# Reading a Nanobody Loop Against a Head-Tail Connector Protein

A tryptophan on the face of a helix is a gift to a binder: it is broad, greasy and aromatic, yet able to form a hydrogen bond through its ring nitrogen. The target here, a head-tail connector protein from Lactobacillus, shows one at the site studied. Proteins of this family help join the head of a bacterial virus to its tail. The sequence below may be a single domain of the protein.

Target: MTDSTGVTVDDLRDYLASDAPDEFLQRLIDEAEYDAHHIVGDDIPIERCRQNRDFNQAVRILADYDNASRGAQDSQAHAYPRSFLYRMNQCKWTLRRNADGSE

The binder is a nanobody, a single antibody domain of 120 residues.

Starting binder: QVQLVESGGGLVQPGGSLRLSCAASGFTISSSGMSWVRQAPGEGFEWVSSISKDGTTQDGDSAKGRFTTSRDDAKNTLYLQMSNLQPEDTGVYYCATSRQYSNGLLLLSWGQGTQVTVSS

Co-folded model of the target and the binder:
Amino acid sequence: MTDSTGVTVDDLRDYLASDAPDEFLQRLIDEAEYDAHHIVGDDIPIERCRQNRDFNQAVRILADYDNASRGAQDSQAHAYPRSFLYRMNQCKWTLRRNADGSE
Amino acid sequence: QVQLVESGGGLVQPGGSLRLSCAASGFTISSSGMSWVRQAPGEGFEWVSSISKDGTTQDGDSAKGRFTTSRDDAKNTLYLQMSNLQPEDTGVYYCATSRQYSNGLLLLSWGQGTQVTVSS
Repeated sequence: MTDSTGVTVDDLRDYLASDAPDEFLQRLIDEAEYDAHHIVGDDIPIERCRQNRDFNQAVRILADYDNASRGAQDSQAHAYPRSFLYRMNQCKWTLRRNADGSE
Repeated sequence: QVQLVESGGGLVQPGGSLRLSCAASGFTISSSGMSWVRQAPGEGFEWVSSISKDGTTQDGDSAKGRFTTSRDDAKNTLYLQMSNLQPEDTGVYYCATSRQYSNGLLLLSWGQGTQVTVSS
């Protein structure tokens, strides 16, 4: 069992170098995790995702992007950062490729 | 339901060629973006190339000028024609369904892979 619990408010605060309220940072984390988890697949428990380093880095990247852009609009395609997509593919590969779900 | 079966891998000498096939079942191949990816032992995977629903291809840096991705809708099959193969091309090659974004793509489903070994 890993001891990772995913991205925390303190983790994101340090990553962003932000003095925003805890509630604001927690909302950024929650929204980023929702998107990232959906991309991995809802059938994979979020707890497994939070133990994956690429997943957590993707959450930080997306939270940073959303914070900086304040939810900027895109047309039909999601305008995810390239680094976010890279991390999502890596964690999906790990979490979904093996039949037993181990790395 | 979606199944992807790669074939056509093998052992080839440097400078040689191989054609990989990916037989799709459970969906119509032209209804999805498709990609080729590869993984060398002990490394992360690398994007090789993609073809969109409308047939437009994009190649990764390692594939440009050497690899051609094509699709045969009647056979529901994706192809990767590889030429001038080098030892660094050694790895397991996977085909995948993929979703295209403005900044890249996401892999959705993939097969079990076919081994390509380039050695003298």

Numbering simply counts along each chain as shown. The structures are predictions, and the verdicts on binding are computed from them; nothing here is measured.

The target's tryptophan is W93. Its helical neighbors include the greasy I39, L85 and M88, the polar N89 and Q90, and the positively charged R82, K92, R96 and R97. A nearby loop adds H78, A79 and Y80. A binder therefore meets greasy patches edged with positive charge. All the changes below fall in the binder's third variable loop, CDR3, between Y101 and L108. Each round is compared with the running best, which at first is the starting binder.

## Round 1: N103->P with L106->S

Two CDR3 residues of the binder change together. N103 is polar and L106 is greasy; proline stiffens the chain, while serine is small and polar. The starting binder has no predicted pose reliable enough to read, so what either old residue touches is unknown.

The pair is expected to reduce affinity, and the starting binder remains the running best. The new pose is no more readable, so contacts cannot explain the drop. Swapping a greasy side chain for a small polar one may contribute, but the two changes are not separated.

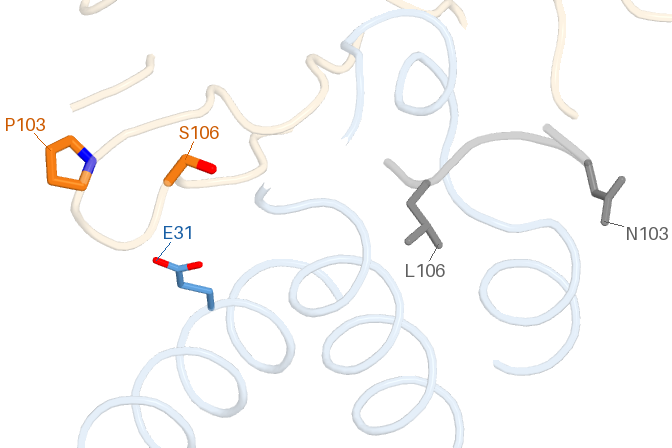
Close-up of N103->P with L106->S, the old binder laid onto the new pose, with old side chains gray, new ones orange and the target's E31 blue. In every panel, a dashed line is a polar contact in that particular model; the text follows the consensus of the predictions, so the two can differ.

## Round 2: L106->F

The binder's L106 now changes alone, from a branched aliphatic side chain to a flat aromatic one. Both are greasy, so the change tests shape and size more than polarity. The old contacts are still unreadable.

This change, too, is expected to reduce affinity, so the starting binder stays in place. No dependable contacts appear for F106. The bulkier ring may suit the position less well than leucine, though the structures cannot confirm it.

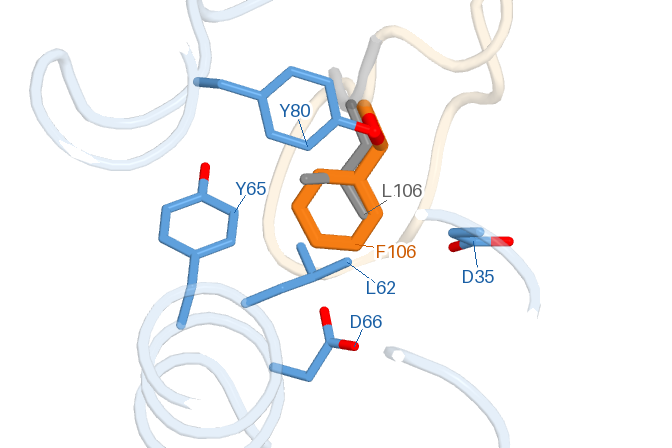
Close-up of L106->F, the old binder laid onto the new pose, with the target's D35, L62, Y65, D66 and Y80.

## Round 3: L105->F

One position earlier, the binder's L105 undergoes the same kind of swap, leucine to phenylalanine. Again, there is no reliable earlier pose to show what the leucine does.

Here the change is expected to enhance affinity, and the design with F105 becomes the running best. The pose can now be read: the backbone of F105 hydrogen-bonds to the target's N89. That bond does not come from the ring, so the contacts leave the ring's own part unclear. It may help the loop hold a favorable shape.

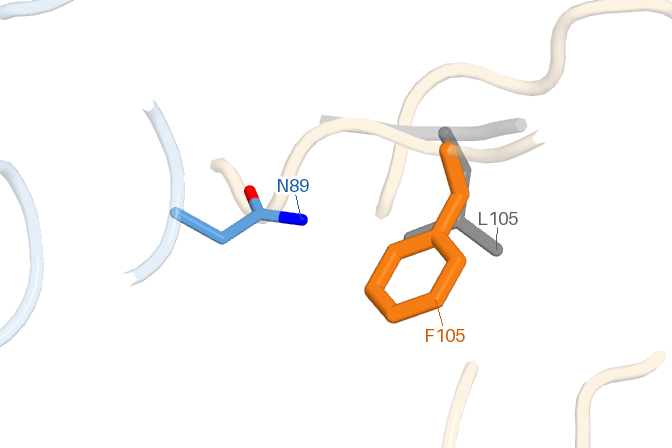
Close-up of L105->F, with the target's N89.

## Round 4: L107->P

In the running best, the binder's L107 works in two ways. Its backbone hydrogen-bonds to the target's N89 and K92, and its side chain rests against N89. Proline is also greasy, but it restricts the backbone and has less capacity for hydrogen bonding.

The outcome is a large loss: the change is expected to reduce affinity greatly, and the F105 design is kept. P107 has no reliable contacts. A likely reason is that proline is a poor fit where the backbone itself does the bonding.

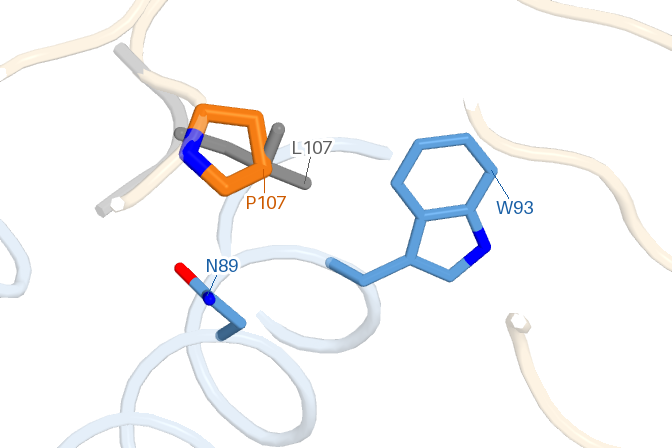
Close-up of L107->P, the variant laid onto the earlier design's pose, with the target's N89 and W93.

## Round 5: Y101->L

The binder's Y101 sits near the start of the loop, where it lies against the target's Y80 and L85. Leucine keeps some greasy character but gives up both the aromatic ring and the hydroxyl.

Predicted affinity falls steeply; this change is expected to reduce it greatly, and the running best does not move. The contacts with Y80 and L85 are no longer dependable. Greasiness alone is probably not enough here, since leucine has plenty of it.

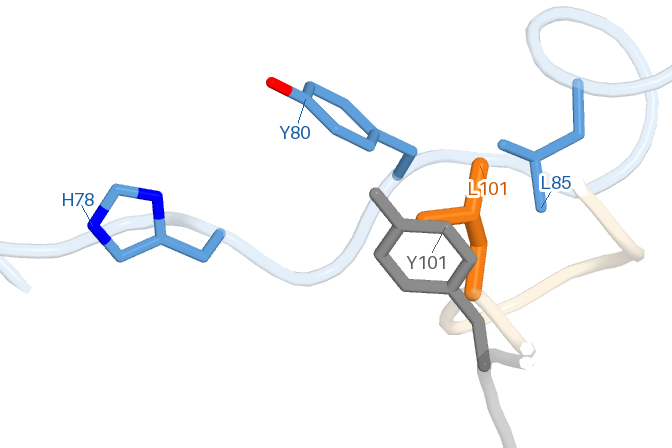
Close-up of Y101->L, the variant laid onto the earlier design's pose, with the target's H78, Y80 and L85.

## Round 6: N103->S

The side chain of the binder's N103 hydrogen-bonds to the backbone of the target's Y80. Serine is smaller but still polar, so it could in principle form a similar bond.

This change is expected to leave affinity about where it was, and N103 stays in the running best. S103 keeps the bond to the backbone of Y80. It also lies against the target's R82 and bonds to it through its own backbone. Meanwhile, the binder's L106 loses its contact with the target's L85. These gains and losses may roughly cancel.

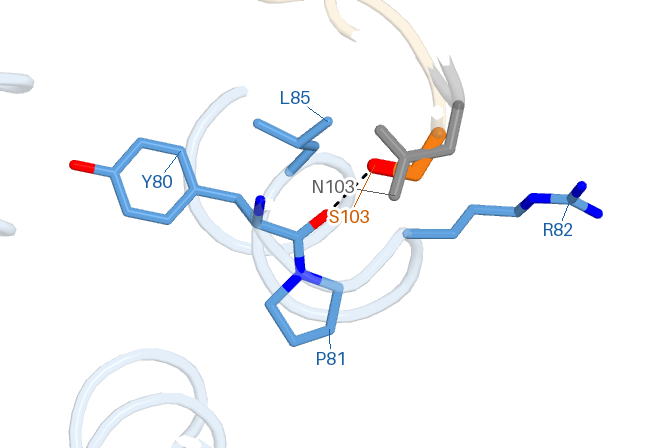
Close-up of N103->S, with the target's Y80, P81, R82 and L85.

## Round 7: Y101->F with N103->W

Two binder positions change at once. Y101, set against the target's Y80 and L85, loses its hydroxyl but keeps its ring. N103, bonded to the backbone of Y80, gives way to a much larger aromatic residue.

Together they are expected to reduce affinity greatly, so both old residues remain. Neither new side chain has a contact that can be trusted. The missing hydroxyl and the added bulk are both plausible causes, and this round cannot tell them apart.

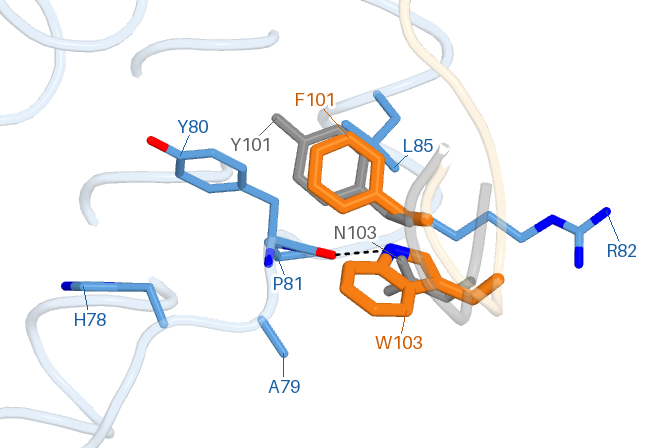
Close-up of Y101->F with N103->W, with the target's H78, A79, Y80, P81, R82 and L85.

## Round 8: L107->H

The binder's L107 comes up again, with its backbone bonds to the target's N89 and K92 and its side chain against N89. Histidine leaves an ordinary backbone in place, unlike proline, but replaces an aliphatic side chain with a polar ring.

The result is another large drop: the change is expected to reduce affinity greatly, and L107 is retained. The old contacts cannot be seen reliably in the variant. Since histidine's backbone could still bond, the side chain probably matters too, with a polar ring suiting the spot less than an aliphatic group.

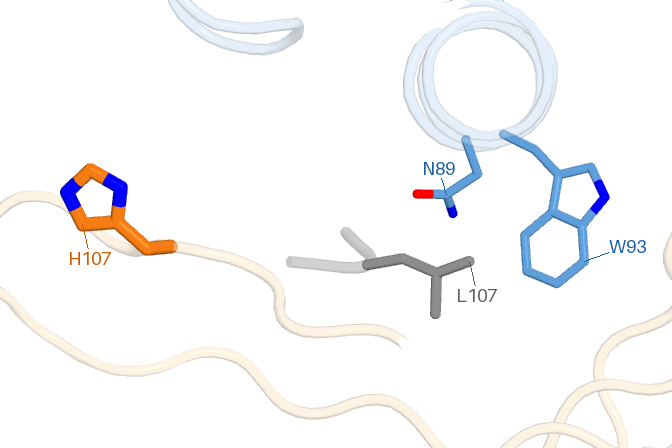
Close-up of L107->H, the variant laid onto the earlier design's pose, with the target's N89 and W93.

## Round 9: N103->D

Asparagine and aspartate are nearly the same size, but aspartate carries a negative charge. The binder's N103 still holds the backbone of the target's Y80 through its side chain, and the positively charged R82 is close by.

Affinity is expected to stay much the same, and the running best keeps N103. D103 gives up the bond to Y80. In exchange, it rests against R82 and bonds to it through its backbone. Attraction between opposite charges may help make up for the lost bond.

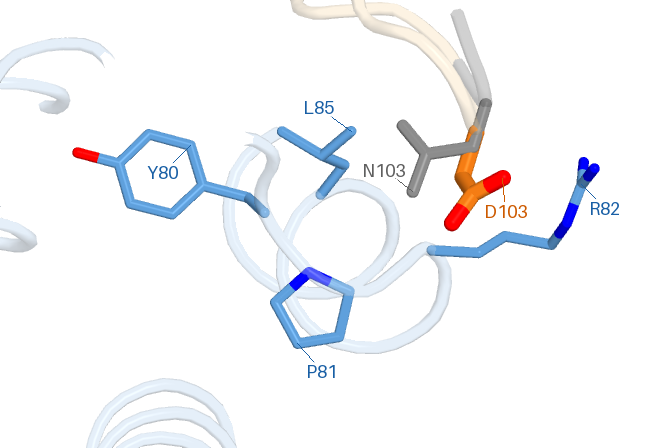
Close-up of N103->D, with the target's Y80, P81, R82 and L85.

## Round 10: Y101->V

The binder's Y101, in contact with the target's Y80 and L85, is now replaced by valine. Valine is greasy and branched, smaller than leucine, and has no ring.

The change is expected to reduce affinity greatly, and Y101 stays. V101 shows no dependable contact. As with leucine, the likely problem is that a short aliphatic group cannot replace a large aromatic one.

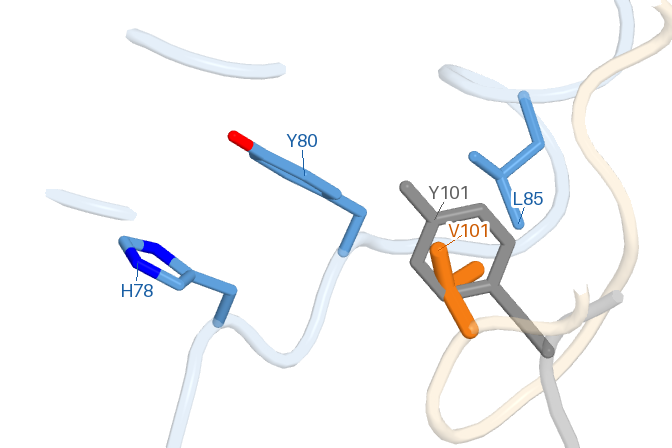
Close-up of Y101->V, the variant laid onto the earlier design's pose, with the target's H78, Y80 and L85.

## Round 11: G104->L

Glycine has no side chain beyond a hydrogen atom, and the binder's G104 makes only a light contact with the target's L85. Leucine would add greasy surface close to a greasy neighbor.

Even so, the change is expected to reduce affinity greatly, and glycine is kept. The variant offers no contacts that can be relied on. The loop may have little room for a side chain here, or may need the flexibility that glycine gives.

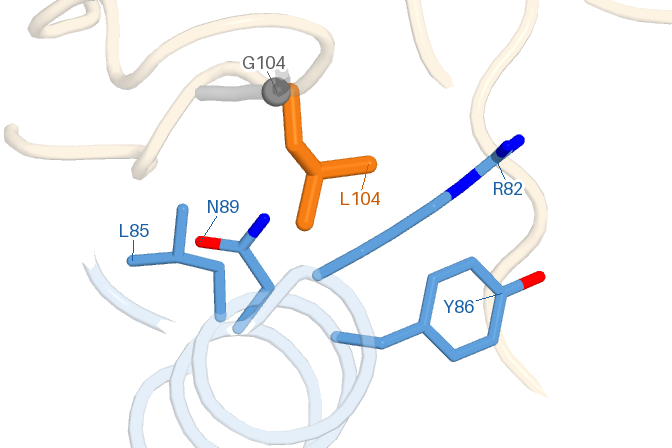
Close-up of G104->L, with the target's R82, L85, Y86 and N89.

## Round 12: N103->F

The binder's N103, still bonded through its side chain to the backbone of the target's Y80, is exchanged for a large aromatic residue that cannot form that bond.

No real shift is expected in affinity, and the running best stands. F103 loses the bond to Y80 but settles against the target's R82. Aromatic rings often sit well beside arginine, which may offset the loss.

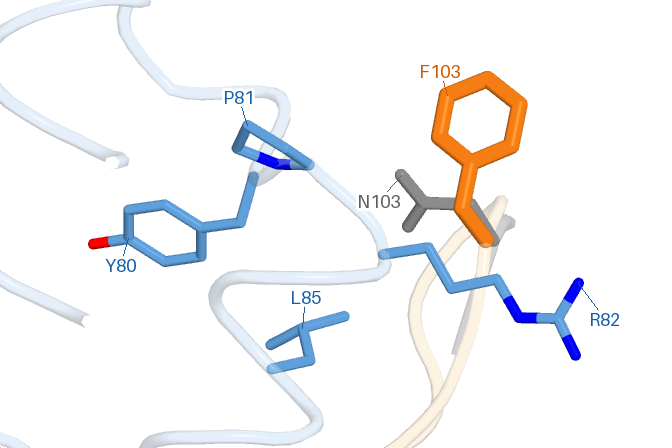
Close-up of N103->F, with the target's Y80, P81, R82 and L85.

## Round 13: N103->Y with L106->I

Two binder residues change together. At 103, tyrosine offers a ring like phenylalanine's plus a hydroxyl, in place of the asparagine that bonds to the backbone of the target's Y80. At 106, leucine, which rests against the target's I39 and L85, becomes isoleucine: the same atoms, branched differently.

The pair is expected to enhance affinity, and the design carrying Y103 and I106 becomes the running best. Y103 lies against the target's A79 and R82, while I106 keeps its contacts with I39 and L85. Phenylalanine alone at 103 made little difference, so the tyrosine hydroxyl, the isoleucine or the combination may matter. This round does not say which.

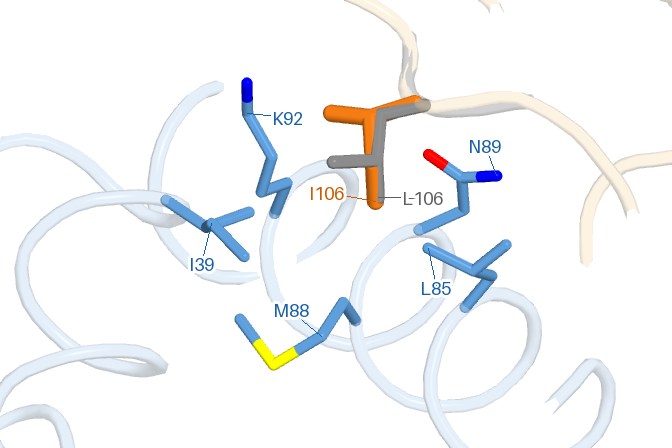
Close-up of L106->I, with the target's I39, L85, M88, N89 and K92.

## Round 14: L108->F

The binder's L108 lies toward the end of the loop and makes only slight contact with the target's K92. Phenylalanine is larger and aromatic but equally greasy.

The change is expected to reduce affinity, and L108 stays. F108 touches K92 just as lightly as before, so the contacts do not explain the loss. The larger ring may disturb the loop itself.

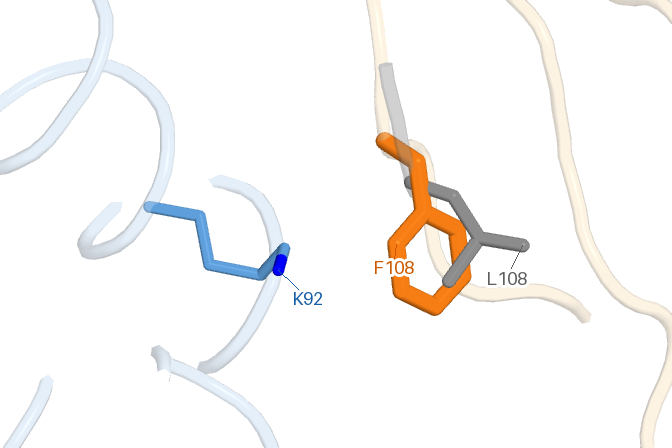
Close-up of L108->F, with the target's K92.

## Round 15: Y103->R with I106->Q

Both positions from the current best change again. The binder's Y103 lies against the target's A79 and R82, and I106 against I39 and L85. Arginine brings a positive charge, while glutamine is long and polar.

The pair is expected to reduce affinity greatly, so Y103 and I106 are kept. Neither replacement has a reliable contact. Arginine would place like charge near R82, and glutamine would put a polar group among greasy neighbors; either could be at fault, or both.

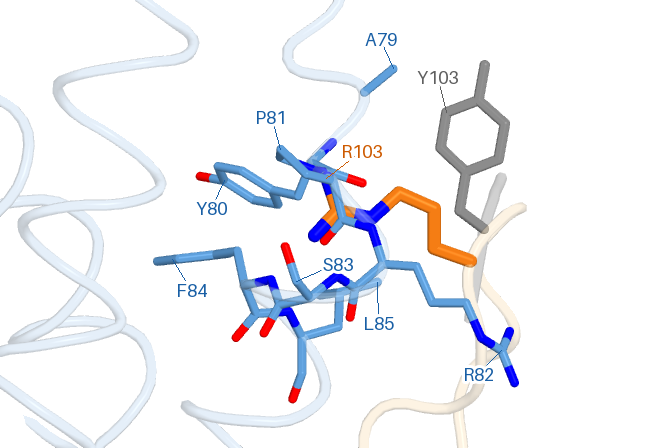
Close-up of Y103->R, the variant laid onto the earlier design's pose, with the target's A79, Y80, P81, R82, S83, F84 and L85.

## Round 16: S102->T

The binder's S102 has no steady contact with the target. Threonine keeps the hydroxyl and adds one methyl group, a modest change at a position that seems idle.

The change is expected to enhance affinity, and the design with T102 becomes the running best. The new residue makes only a faint contact with the target's A79. The extra methyl may help a little there, but so slight a contact does not fully account for the gain.

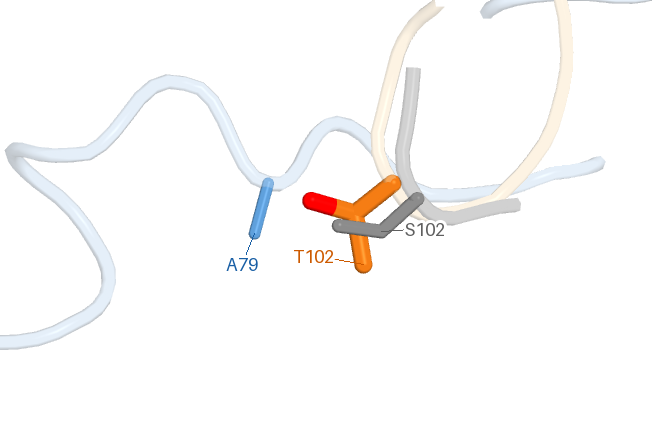
Close-up of S102->T, with the target's A79.

## Round 17: G104->Y with I106->S

The binder's G104 lightly meets the target's L85. I106 is now well surrounded, touching the target's I39, L85, M88 and K92. Tyrosine puts a large ring where there was no side chain, and serine removes most of the greasy surface at 106.

Together they are expected to reduce affinity greatly, and the running best is unchanged. No contact of either new residue can be trusted. Leucine alone at 104 was already costly, so bulk there is a likely contributor, but serine's share remains unknown.

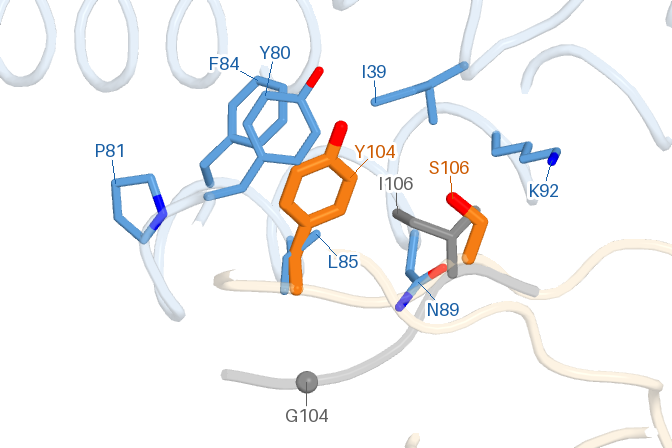
Close-up of G104->Y with I106->S, the variant laid onto the earlier design's pose, with the target's I39, Y80, P81, F84, L85, N89 and K92.

## Round 18: Y101->W

The binder's Y101 still rests against the target's Y80 and L85. Tryptophan is aromatic too, but larger, and it lacks tyrosine's hydroxyl.

The change is expected to reduce affinity greatly, and tyrosine is kept. W101 has no dependable contacts. An aromatic ring is evidently not sufficient in these predictions; the larger size, the missing hydroxyl or both may be to blame.

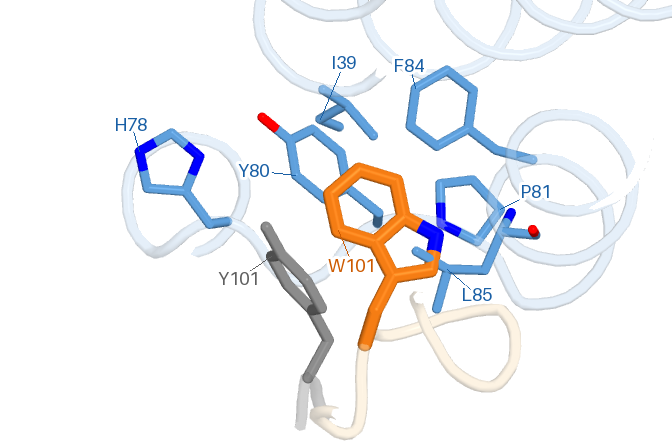
Close-up of Y101->W, the variant laid onto the earlier design's pose, with the target's I39, H78, Y80, P81, F84 and L85.

## Round 19: L107->I

In the running best, the backbone of the binder's L107 bonds to the target's N89 and K92. Isoleucine is the same size as leucine and just as greasy, with its branch in a different place.

Affinity is expected to hold about level, and L107 remains. I107 keeps both backbone bonds and adds a side-chain contact with the target's W93. Elsewhere, the binder's Q39 also comes to rest against W93, and the backbone of F45 bonds to the target's Q90, while I106 loses its contact with M88. Similar size and greasiness probably explain why so little changes overall.

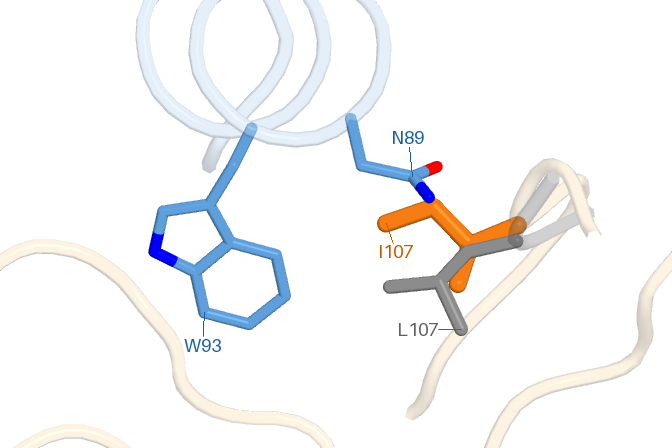
Close-up of L107->I, with the target's N89 and W93.

## The Design That Stands

The best design is therefore the one reached with S102->T. It differs from the starting binder by four changes: S102->T, N103->Y, L105->F and L106->I. Compared with the start, it is expected to enhance affinity greatly, although its predicted interface deserves only moderate confidence.

Best binder: QVQLVESGGGLVQPGGSLRLSCAASGFTISSSGMSWVRQAPGEGFEWVSSISKDGTTQDGDSAKGRFTTSRDDAKNTLYLQMSNLQPEDTGVYYCATSRQYTYGFILLSWGQGTQVTVSS

In this model, the binder's framework gathers around the target's W93. V37, F45, Y94 and W110 all lie against it, and Q39 hydrogen-bonds to it. F45 also reaches N89 and Q90, and W110 reaches R96 and R97. CDR3 covers the rest: Y101 meets Y80 and L85; Y103 meets A79 and R82, with a backbone bond to R82; I106 sits among I39, L85, M88 and K92. The backbones of F105 and L107 bond to N89, and that of L107 also bonds to K92.

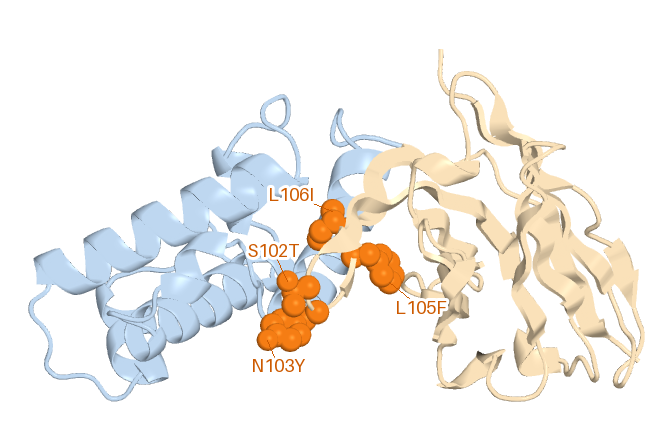
The whole final complex, with the target pale blue, the binder pale orange, and the side chains that differ from the start shown as orange spheres.

## What This Target Wants From a Binder

The predictions favor a binder that surrounds W93 with greasy and aromatic framework residues while CDR3 reaches across to Y80, R82 and L85. The framework residues were never varied, so their importance is read from the model rather than tested.

Within the loop, position 101 is the most demanding. Tyrosine is favored beside the target's Y80 and L85; leucine, valine and tryptophan each bring a large predicted loss on their own. Phenylalanine was tried only alongside another change, so the value of the hydroxyl remains open.

Position 103, near R82, is tolerant. Asparagine, serine, aspartate and phenylalanine come out about level. Tyrosine belongs to a pair predicted to do better, while proline, tryptophan and arginine appear only in pairs predicted to do worse. Extra positive charge beside R82 is a reasonable thing to avoid, though it was not tested alone.

Position 104 favors glycine. Leucine alone is costly, and tyrosine fails as part of a pair, so side-chain bulk is best avoided there.

Position 105 favors phenylalanine over leucine, for reasons the contacts leave unclear. Position 106 appears to want a branched aliphatic side chain among I39, L85, M88 and K92. Phenylalanine alone is predicted to be worse, and serine and glutamine occur only in losing pairs. Isoleucine's advantage over leucine is not isolated from the tyrosine that arrived with it.

Position 107 needs a backbone free to bond with N89 and K92, together with an aliphatic side chain. Leucine and isoleucine serve about equally, whereas proline and histidine are predicted to cost a great deal. Position 108 favors leucine over phenylalanine, and position 102 favors threonine over serine, even though both sites make little contact.

The broader lesson is that a good residue type is good only in its place. Phenylalanine is predicted to help at 105, change little at 103, and hurt at 106 and 108. For this target, the predictions favor matching each side chain to its immediate neighbors, protecting the backbone bonds, and leaving the glycine bare.